Nanobody variants against the carrier domain of GfsA

The binder, a 120-residue nanobody, covers a mostly helical surface on the carrier domain of the polyketide synthase GfsA from Streptomyces halstedii. That surface mixes small and hydrophobic side chains with polar and charged ones. All structures and binding effects described here are computed, and none is measured.

Target sequence: PDPVETVRQLTAHVLGLTAAADVEMTRSFKDLGFDSLMSVELRDRLCAATGLSLATTLLYDHPSPAETAEFVRARL

Starting binder: QVQLQESGGGLVQPGGSLRLSCAASGFTSDNYIESWVRQAPGEGREWVSSIIDFLGATYYADSVKGRFTIARDNVKNTLYLLMDSLKSDDTAVYYCARYDYGGYGGVDSWGQGTQVTVSS

In silico complex, binder last:
């Protein structure tokens, strides 16, 4: 499976979007409307989905869905 | 609270196959990620595989890729791990785990485990 698509889909789900294609992958999570709770939730879902030990600062360190997806891909 | 019960473990020779099952019961959300995690004697827990409920996307640890398959039967509310080409290094207690989410914060549930022994 494609980690980029997984990040897109989980991001859409956290945002409450019905269409994952609407996620602008290069915009920052802040600009997409993430708050700190949403950021922890996406990180937790990614940990559960991939088995990776991801830092609680994941979305701060990799501030867009594209950057987070590339970070995750590199570790799979 | 979700209750998880694994079954299907046993003793098998190298190169053999097993199918593990994890039956879920109790209250659940529609938003969850299910996983298999194993623990060999004297070792920490090692994540094996996950499946994302609404996407059907599956992920595997490098140590099991190409040999193990995770699958879910939504009618039976049962998670499976199909294990082929088993090796002695696969010997462990296998746990199913379920991360239930529906907002900002989830709940982890774990089964009691089922023993898989691959004797060489």
């Amino acid at each position: 499976p494609d980690p980029v698509e997984t990040v897109r889909q989980l991001t859409a789900h956290v945002l409450g979007l019905t269409a994952a294609a609407d996620v602008e992958m290069t915009r920052s999570f802040k600009d997409l409307g993430f708050d700190s709770l949403m950021s922890v939730e996406l990180r937790d879902r990614l940990c559960a989905a991939t088995g990776l030990s991801l830092a609680t600062t994941l979305l701060y360190d990799h501030p867009s869905p594209a950057e987070t997806a590339e970070f995750v891909r590199a570790r799979l | 609270q979700v209750q998880l019960q694994e079954s299907g473990g046993g003793l098998v020779q190298p190169g053999g196959s097993l199918r593990l099952s994890c039956a879920a019961s109790g209250f659940t959300s529609d938003n969850y990620i299910e996983s298999w995690v194993r623990q060999a004697p004297g070792e920490g827990r090692e994540w094996v595989s996950s499946i994302i409920d609404f996407l059907g996307a599956t992920y595997y640890a490098d140590s099991v890729k190409g040999r193990f398959t995770i699958a879910r039967d939504n009618v039976k509310n049962t998670l499976y791990l199909l294990m082929d080409s088993l090796k002695s290094d696969d010997t462990a207690v296998y746990y199913c785990a379920r991360y239930d989410y529906g907002g900002y914060g989830g709940v982890d549930s774990w089964g009691q485990g089922t023993q898989v022994t691959v004797s060489s």

Numbering runs sequentially along each chain, without an antibody scheme. Every mutation is in the binder, and each trial is compared with the parent, the best design so far.

1. Y104P replaces a CDR3 tyrosine that has no steady contact with the target. The variant is predicted to be less able to bind. It cannot be placed reliably on the target; proline may restrict the shapes open to the loop.

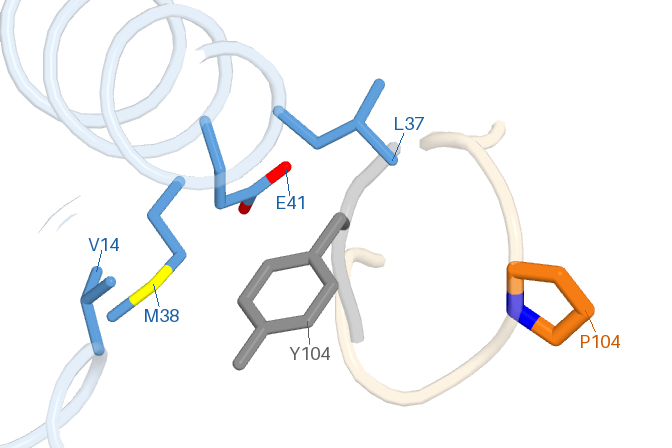
Y104P on the parent's pose near target V14, L37, M38 and E41, with the old side chain gray, the new one orange and the target blue. Each close-up shows one of several predicted models, with close polar atoms joined by dashes; the discussion ignores those that don't recur across predictions.

2. N31L+L55K+Y101D alters all three CDRs: N31 hydrogen-bonds to target H13, L55 touches target Q9, and Y101 lies against target R45. Adding these mutations should make binding weaker. No dependable pose emerges, and their effects cannot be separated.

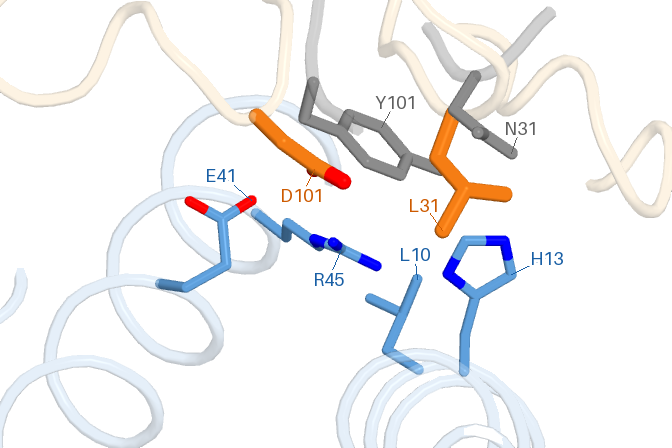
Y101D and N31L on the parent's pose, near target L10, H13, E41 and R45.

3. S50D changes a CDR2 serine that hydrogen-bonds to the backbone of target A48 and touches A49. The predicted interaction loses a great deal of strength. The pose is uncertain, but a larger, charged group probably fits poorly so close to the target backbone.

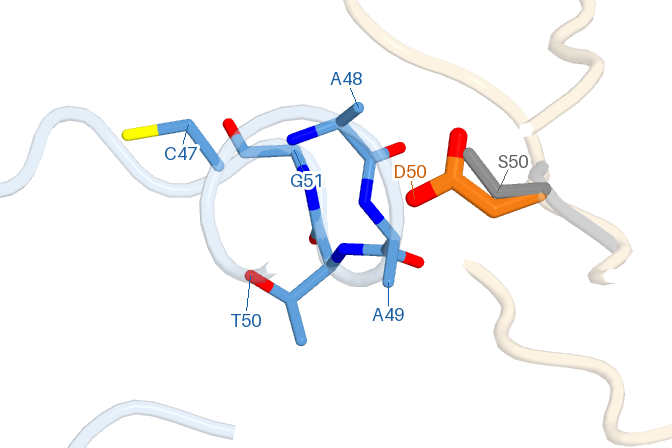
S50D on the parent's pose, beside target A48, A49 and T50.

4. I33L moves the branch point of a CDR1 side chain resting on target R45, A48 and A49. What follows in the prediction is impaired binding. There is no reliable pose to inspect, though the result suggests that shape matters here as well as hydrophobicity.

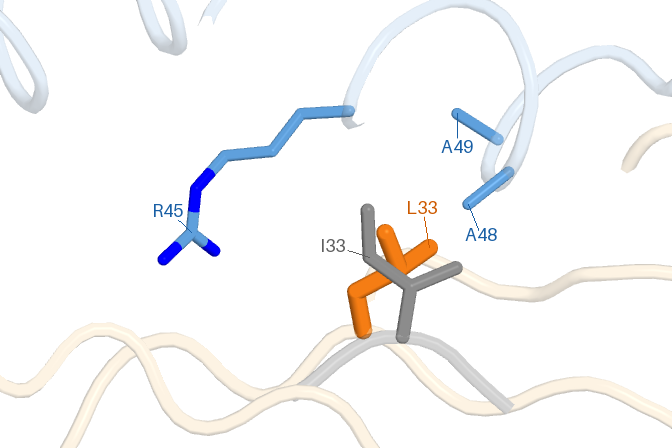
I33L beside target R45, A48 and A49.

5. I33P puts proline in place of the same isoleucine, over target R45, A48 and A49. This seems to hurt predicted binding badly. The binder's placement is unresolved; proline may both lose isoleucine's fit and distort the backbone.

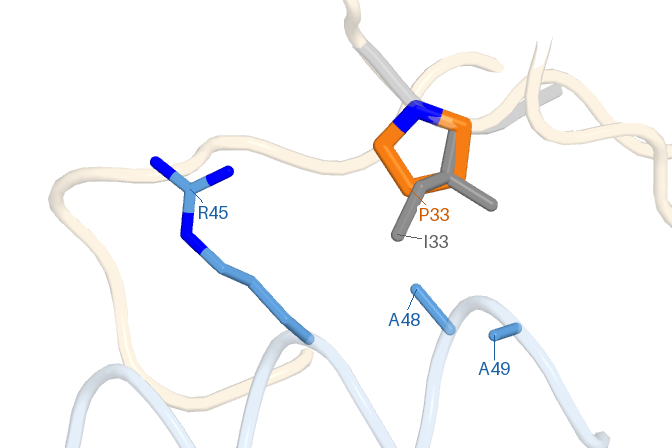
I33P beside target R45, A48 and A49.

6. T58Q+Y101L+Y104F changes T58, which grazes target P1, Y101, which lies against target R45, and Y104, which has no steady partner. Better binding is predicted, and this variant becomes the parent. L101 packs against target L10 and R45, and its backbone hydrogen-bonds to R45. Q58 and F104 engage the target no more than their predecessors, while binder F54 loses target L10. The contacts point toward position 101, but this trial alone cannot assign credit.

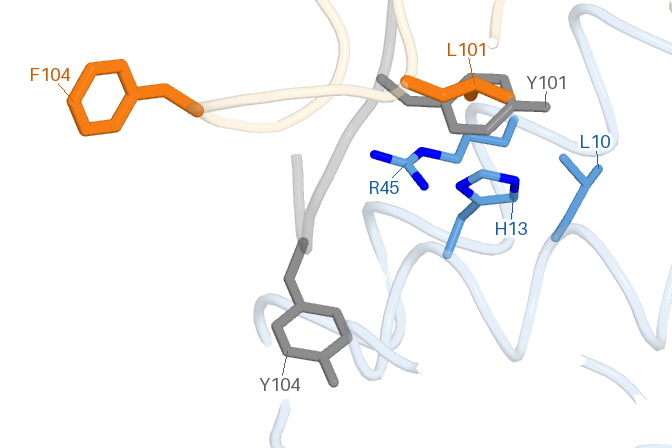
Y101L and Y104F near target L10, H13 and R45, with the old binder laid onto the new pose.

7. F54N removes a CDR2 ring that rests on target H13. The variant is expected to be less able to bind. N54 finds no steady partner and the pose shifts: binder Y99 loses target E41 and R45, while the backbone of binder D100 gains a hydrogen bond to R45. The ring probably helps hold the binder's orientation.

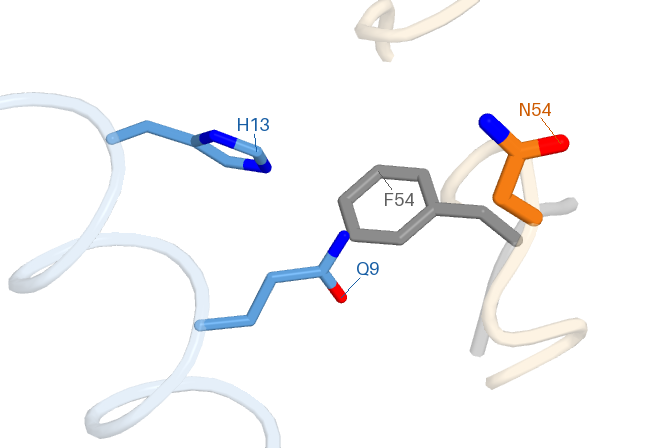
F54N near target Q9 and H13.

8. Q58I changes a CDR2 residue that only brushes target P1. The mutation should make binding tighter, and it is carried forward. I58 also only brushes P1. Elsewhere, binder F104 gains contact with target M38 and E41, and binder L55 loses target T6. The contacts at position 58 do not explain the gain.

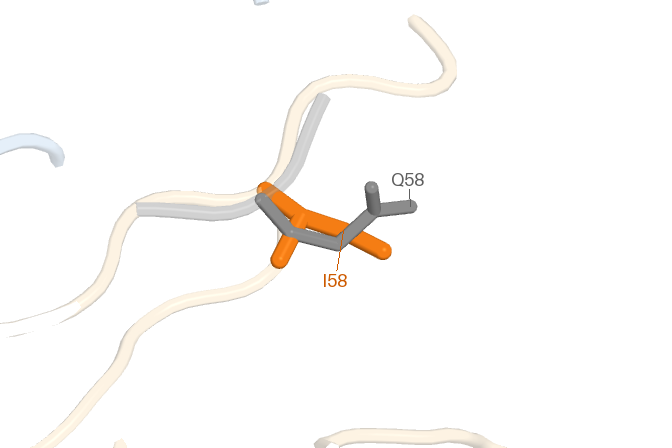
Q58I, with no target residue close enough to be drawn.

9. L55I reshapes a CDR2 side chain that touches target Q9. The modelled interaction gains strength, making this the new parent. I55 reaches both T6 and Q9 of the target, and the backbone of binder L101 gains a hydrogen bond to target H13. Branching nearer the backbone may fit this stretch of helix better.

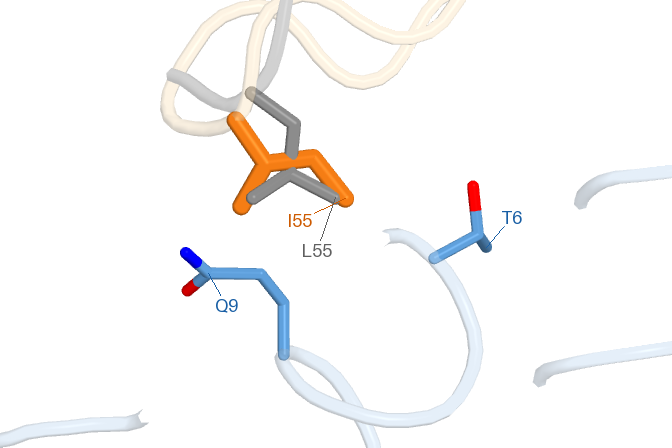
L55I beside target T6 and Q9.

10. L101Y restores tyrosine where leucine packs against target R45 and makes backbone hydrogen bonds to H13 and R45. The predicted result is severe impairment. Y101 touches target E41 and R45 but makes neither bond. Binder Y99 and G103 also lose hydrogen bonds, and F104 loses target V14. The bulky ring appears to unseat much of CDR3, which supports a role for leucine in trial 6.

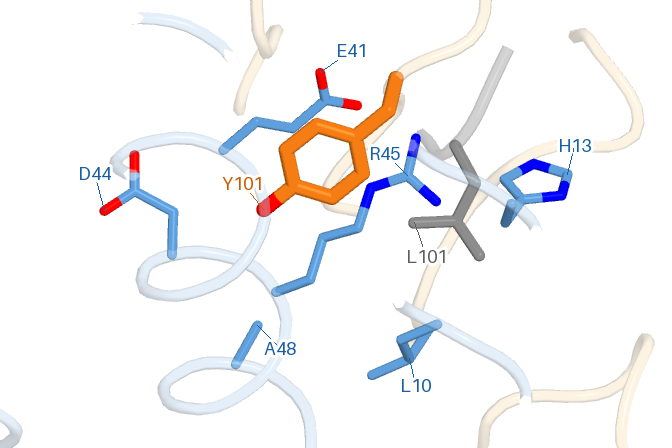
L101Y among target L10, H13, E41 and R45.

11. I52L alters a CDR2 contact with target A49. It seems about neutral for predicted binding, so the parent keeps I52. L52 still touches A49. Other binder residues gain packing against target E5, Q9 and L10, but lose contact with D44 and hydrogen bonds to E41 and R45. These changes may roughly cancel.

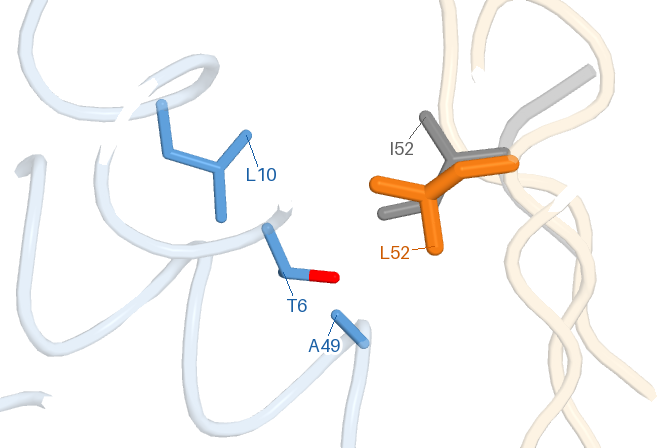
I52L near target T6, L10 and A49.

12. S50L replaces the serine that bonds to the backbone of target A48 and touches A49. Much worse binding is expected, and no trustworthy pose is found. Taken with S50D, this suggests that the site needs a small hydrogen-bonding residue and has little room for anything larger, charged or not.

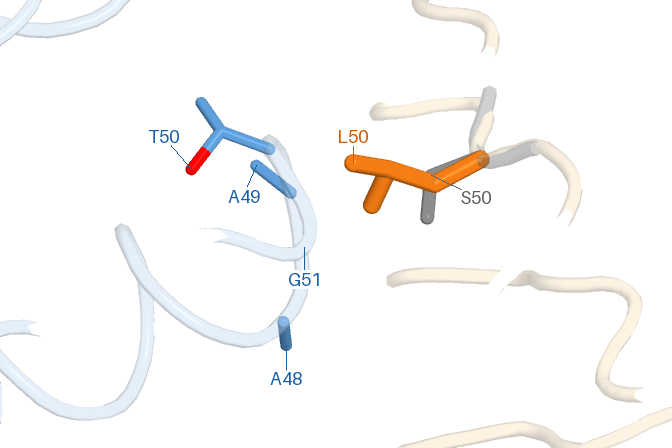
S50L on the parent's pose, beside target A48, A49, T50 and G51.

13. F104G removes a ring that in this parent covers target V14, L37, M38 and E41. The variant is predicted to bind less well. G104 makes no steady contact, and binder L101, G103 and G105 lose backbone hydrogen bonds to target H13, R45 and E41, respectively. The ring probably anchors the loop on this largely hydrophobic patch.

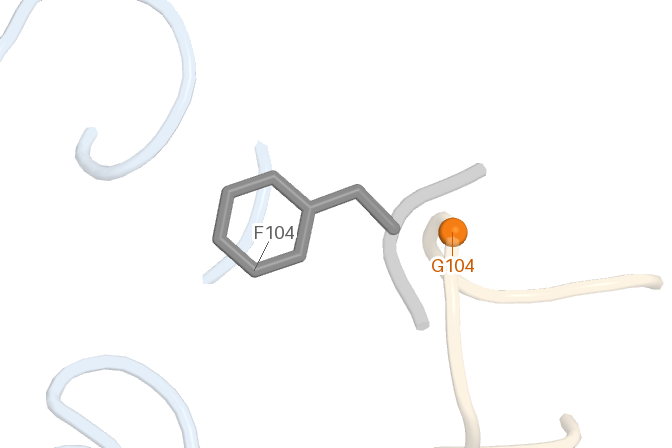
F104G with the old binder laid onto the new pose, and no target residue near enough to be drawn.

14. Y59K replaces a CDR2 tyrosine that touches target P1, T6, A49, T50 and L76 and hydrogen-bonds to T6. It should make binding far weaker. No reliable pose results, but a flexible, charged chain seems a poor substitute for such a well-surrounded ring.

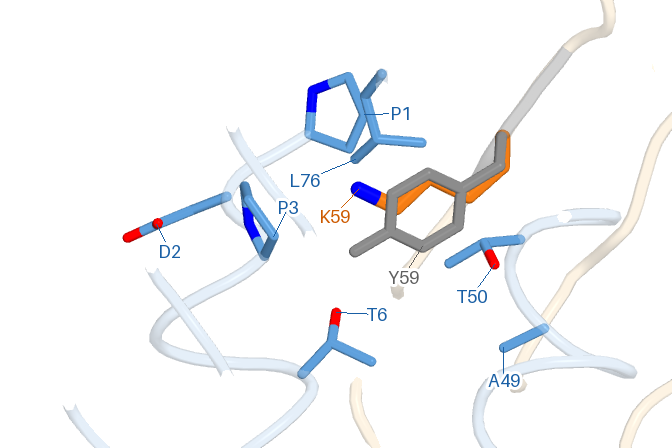
Y59K on the parent's pose, among target P1, T6, A49, T50 and L76.

15. Y59S keeps a hydroxyl but removes the ring spanning that same patch around target T6 and T50. The computed interaction is far weaker than the parent's, again with an uncertain pose. Serine is probably too short to reach T6 or fill the space, so both substitutions point to the value of the ring.

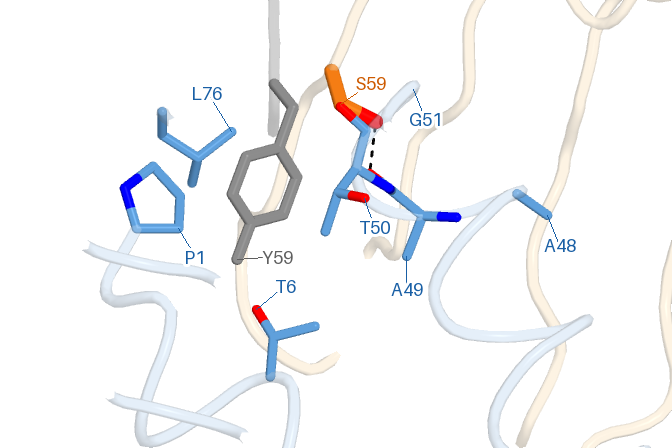
Y59S among target P1, T6, A49, T50 and L76.

16. I52L+I55L+L101Y changes I52 on target A49, I55 on target T6 and Q9, and L101 at target H13 and R45. What follows is a large predicted impairment, with no dependable pose. L101Y is the likeliest cause given trial 10, though undoing trial 9 may add to it.

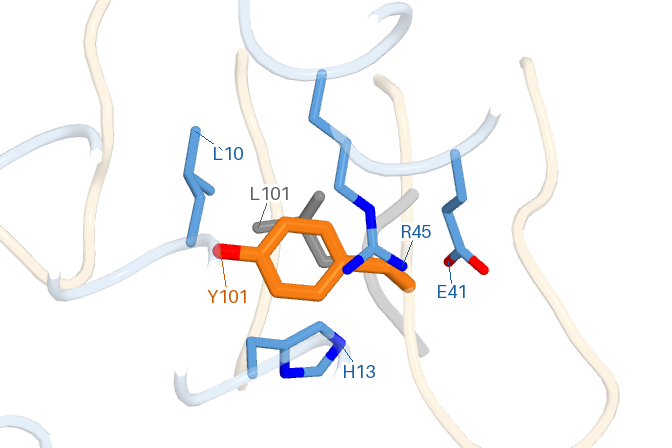
L101Y in the combined variant, near target L10, H13, E41 and R45.

17. Y99I+L101F+F104G changes three CDR3 residues. Y99 hydrogen-bonds to target E41 and lies on D44, R45 and A48; L101 engages target H13 and R45; F104 covers the patch around target M38. Together the mutations seem to hurt predicted binding greatly. I99 keeps only R45, F101 touches target L10, H13 and R45 without the backbone bonds, and G104 just grazes E41. Binder N31 loses its bond to H13, although binder D100 gains one to R45. The damage is probably shared.

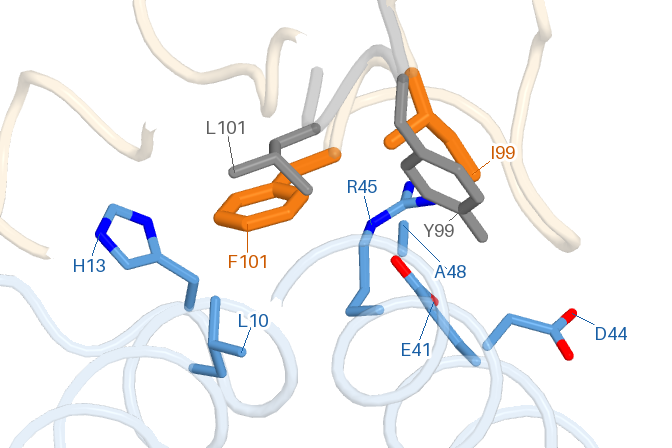
L101F and Y99I near target L10, H13, E41, D44, R45 and A48.

18. I55L+Y99N+G105A alters I55 on target T6 and Q9, Y99 along the helix bearing target R45, and G105, whose backbone bonds to target E41. Much worse binding is predicted. The pose is unresolved; losing the Y99 ring is a plausible cause, but neither Y99N nor G105A is tested alone.

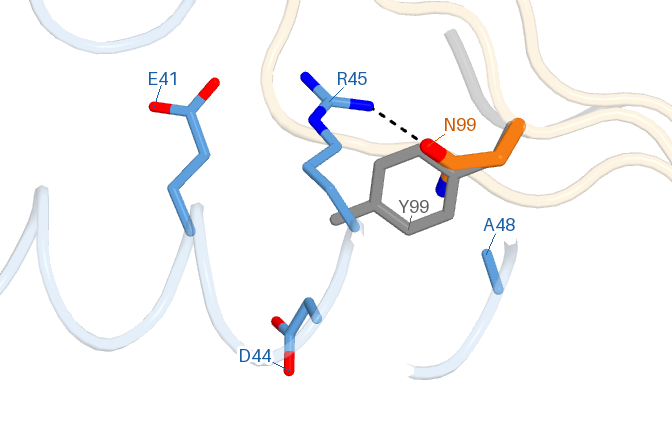
Y99N beside target E41, D44, R45 and A48.

19. L101E puts an acid in place of the leucine at target H13 and R45. The variant is expected to be far less able to bind. Despite the nearby positive charge, E101 only skims those two residues. Binder G103 loses its bond to R45 and F104 loses target V14 and M38, while F54 regains target L10. As with L101Y, the loop appears to need leucine's compact, nonpolar shape to sit well.

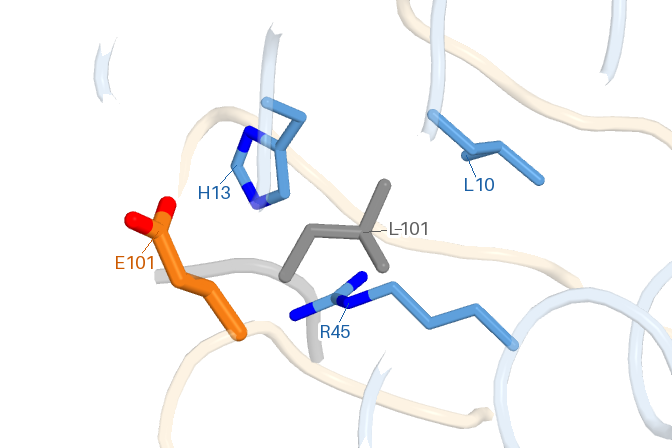
L101E near target L10, H13 and R45.

The best design is the variant from trial 9, which differs from the start by L55I+T58I+Y101L+Y104F. It is predicted to bind far better than the starting binder, and its interface is modelled with confidence.

Final binder: QVQLQESGGGLVQPGGSLRLSCAASGFTSDNYIESWVRQAPGEGREWVSSIIDFIGAIYYADSVKGRFTIARDNVKNTLYLLMDSLKSDDTAVYYCARYDLGGFGGVDSWGQGTQVTVSS

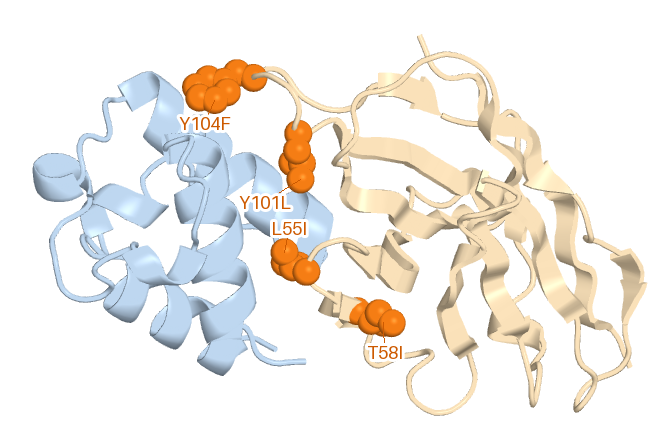
The final complex, with the target pale blue, the binder pale orange and the side chains that differ from the start shown as orange spheres.

Around target A48, A49 and T50, the predictions favor a close fit: isoleucine at binder position 33, a small hydrogen-bonding serine at 50 and tyrosine at 59. Position 52 accepts either isoleucine or leucine. Along target T6, Q9 and H13, they favor isoleucine at binder position 55 and an aromatic ring at 54. Isoleucine is also preferred to glutamine at 58, for reasons that remain unclear.

In CDR3, the predictions favor leucine at 101 and phenylalanine at 104, which appear to position the loop's backbone for hydrogen bonds to target H13, E41 and R45. Binder Y99 looks worth keeping, though it is changed only in combinations. The substitutions to avoid are larger residues at 50, tyrosine or an acid at 101, proline at 33 or 104, and loss of the rings at 54, 59 and 104.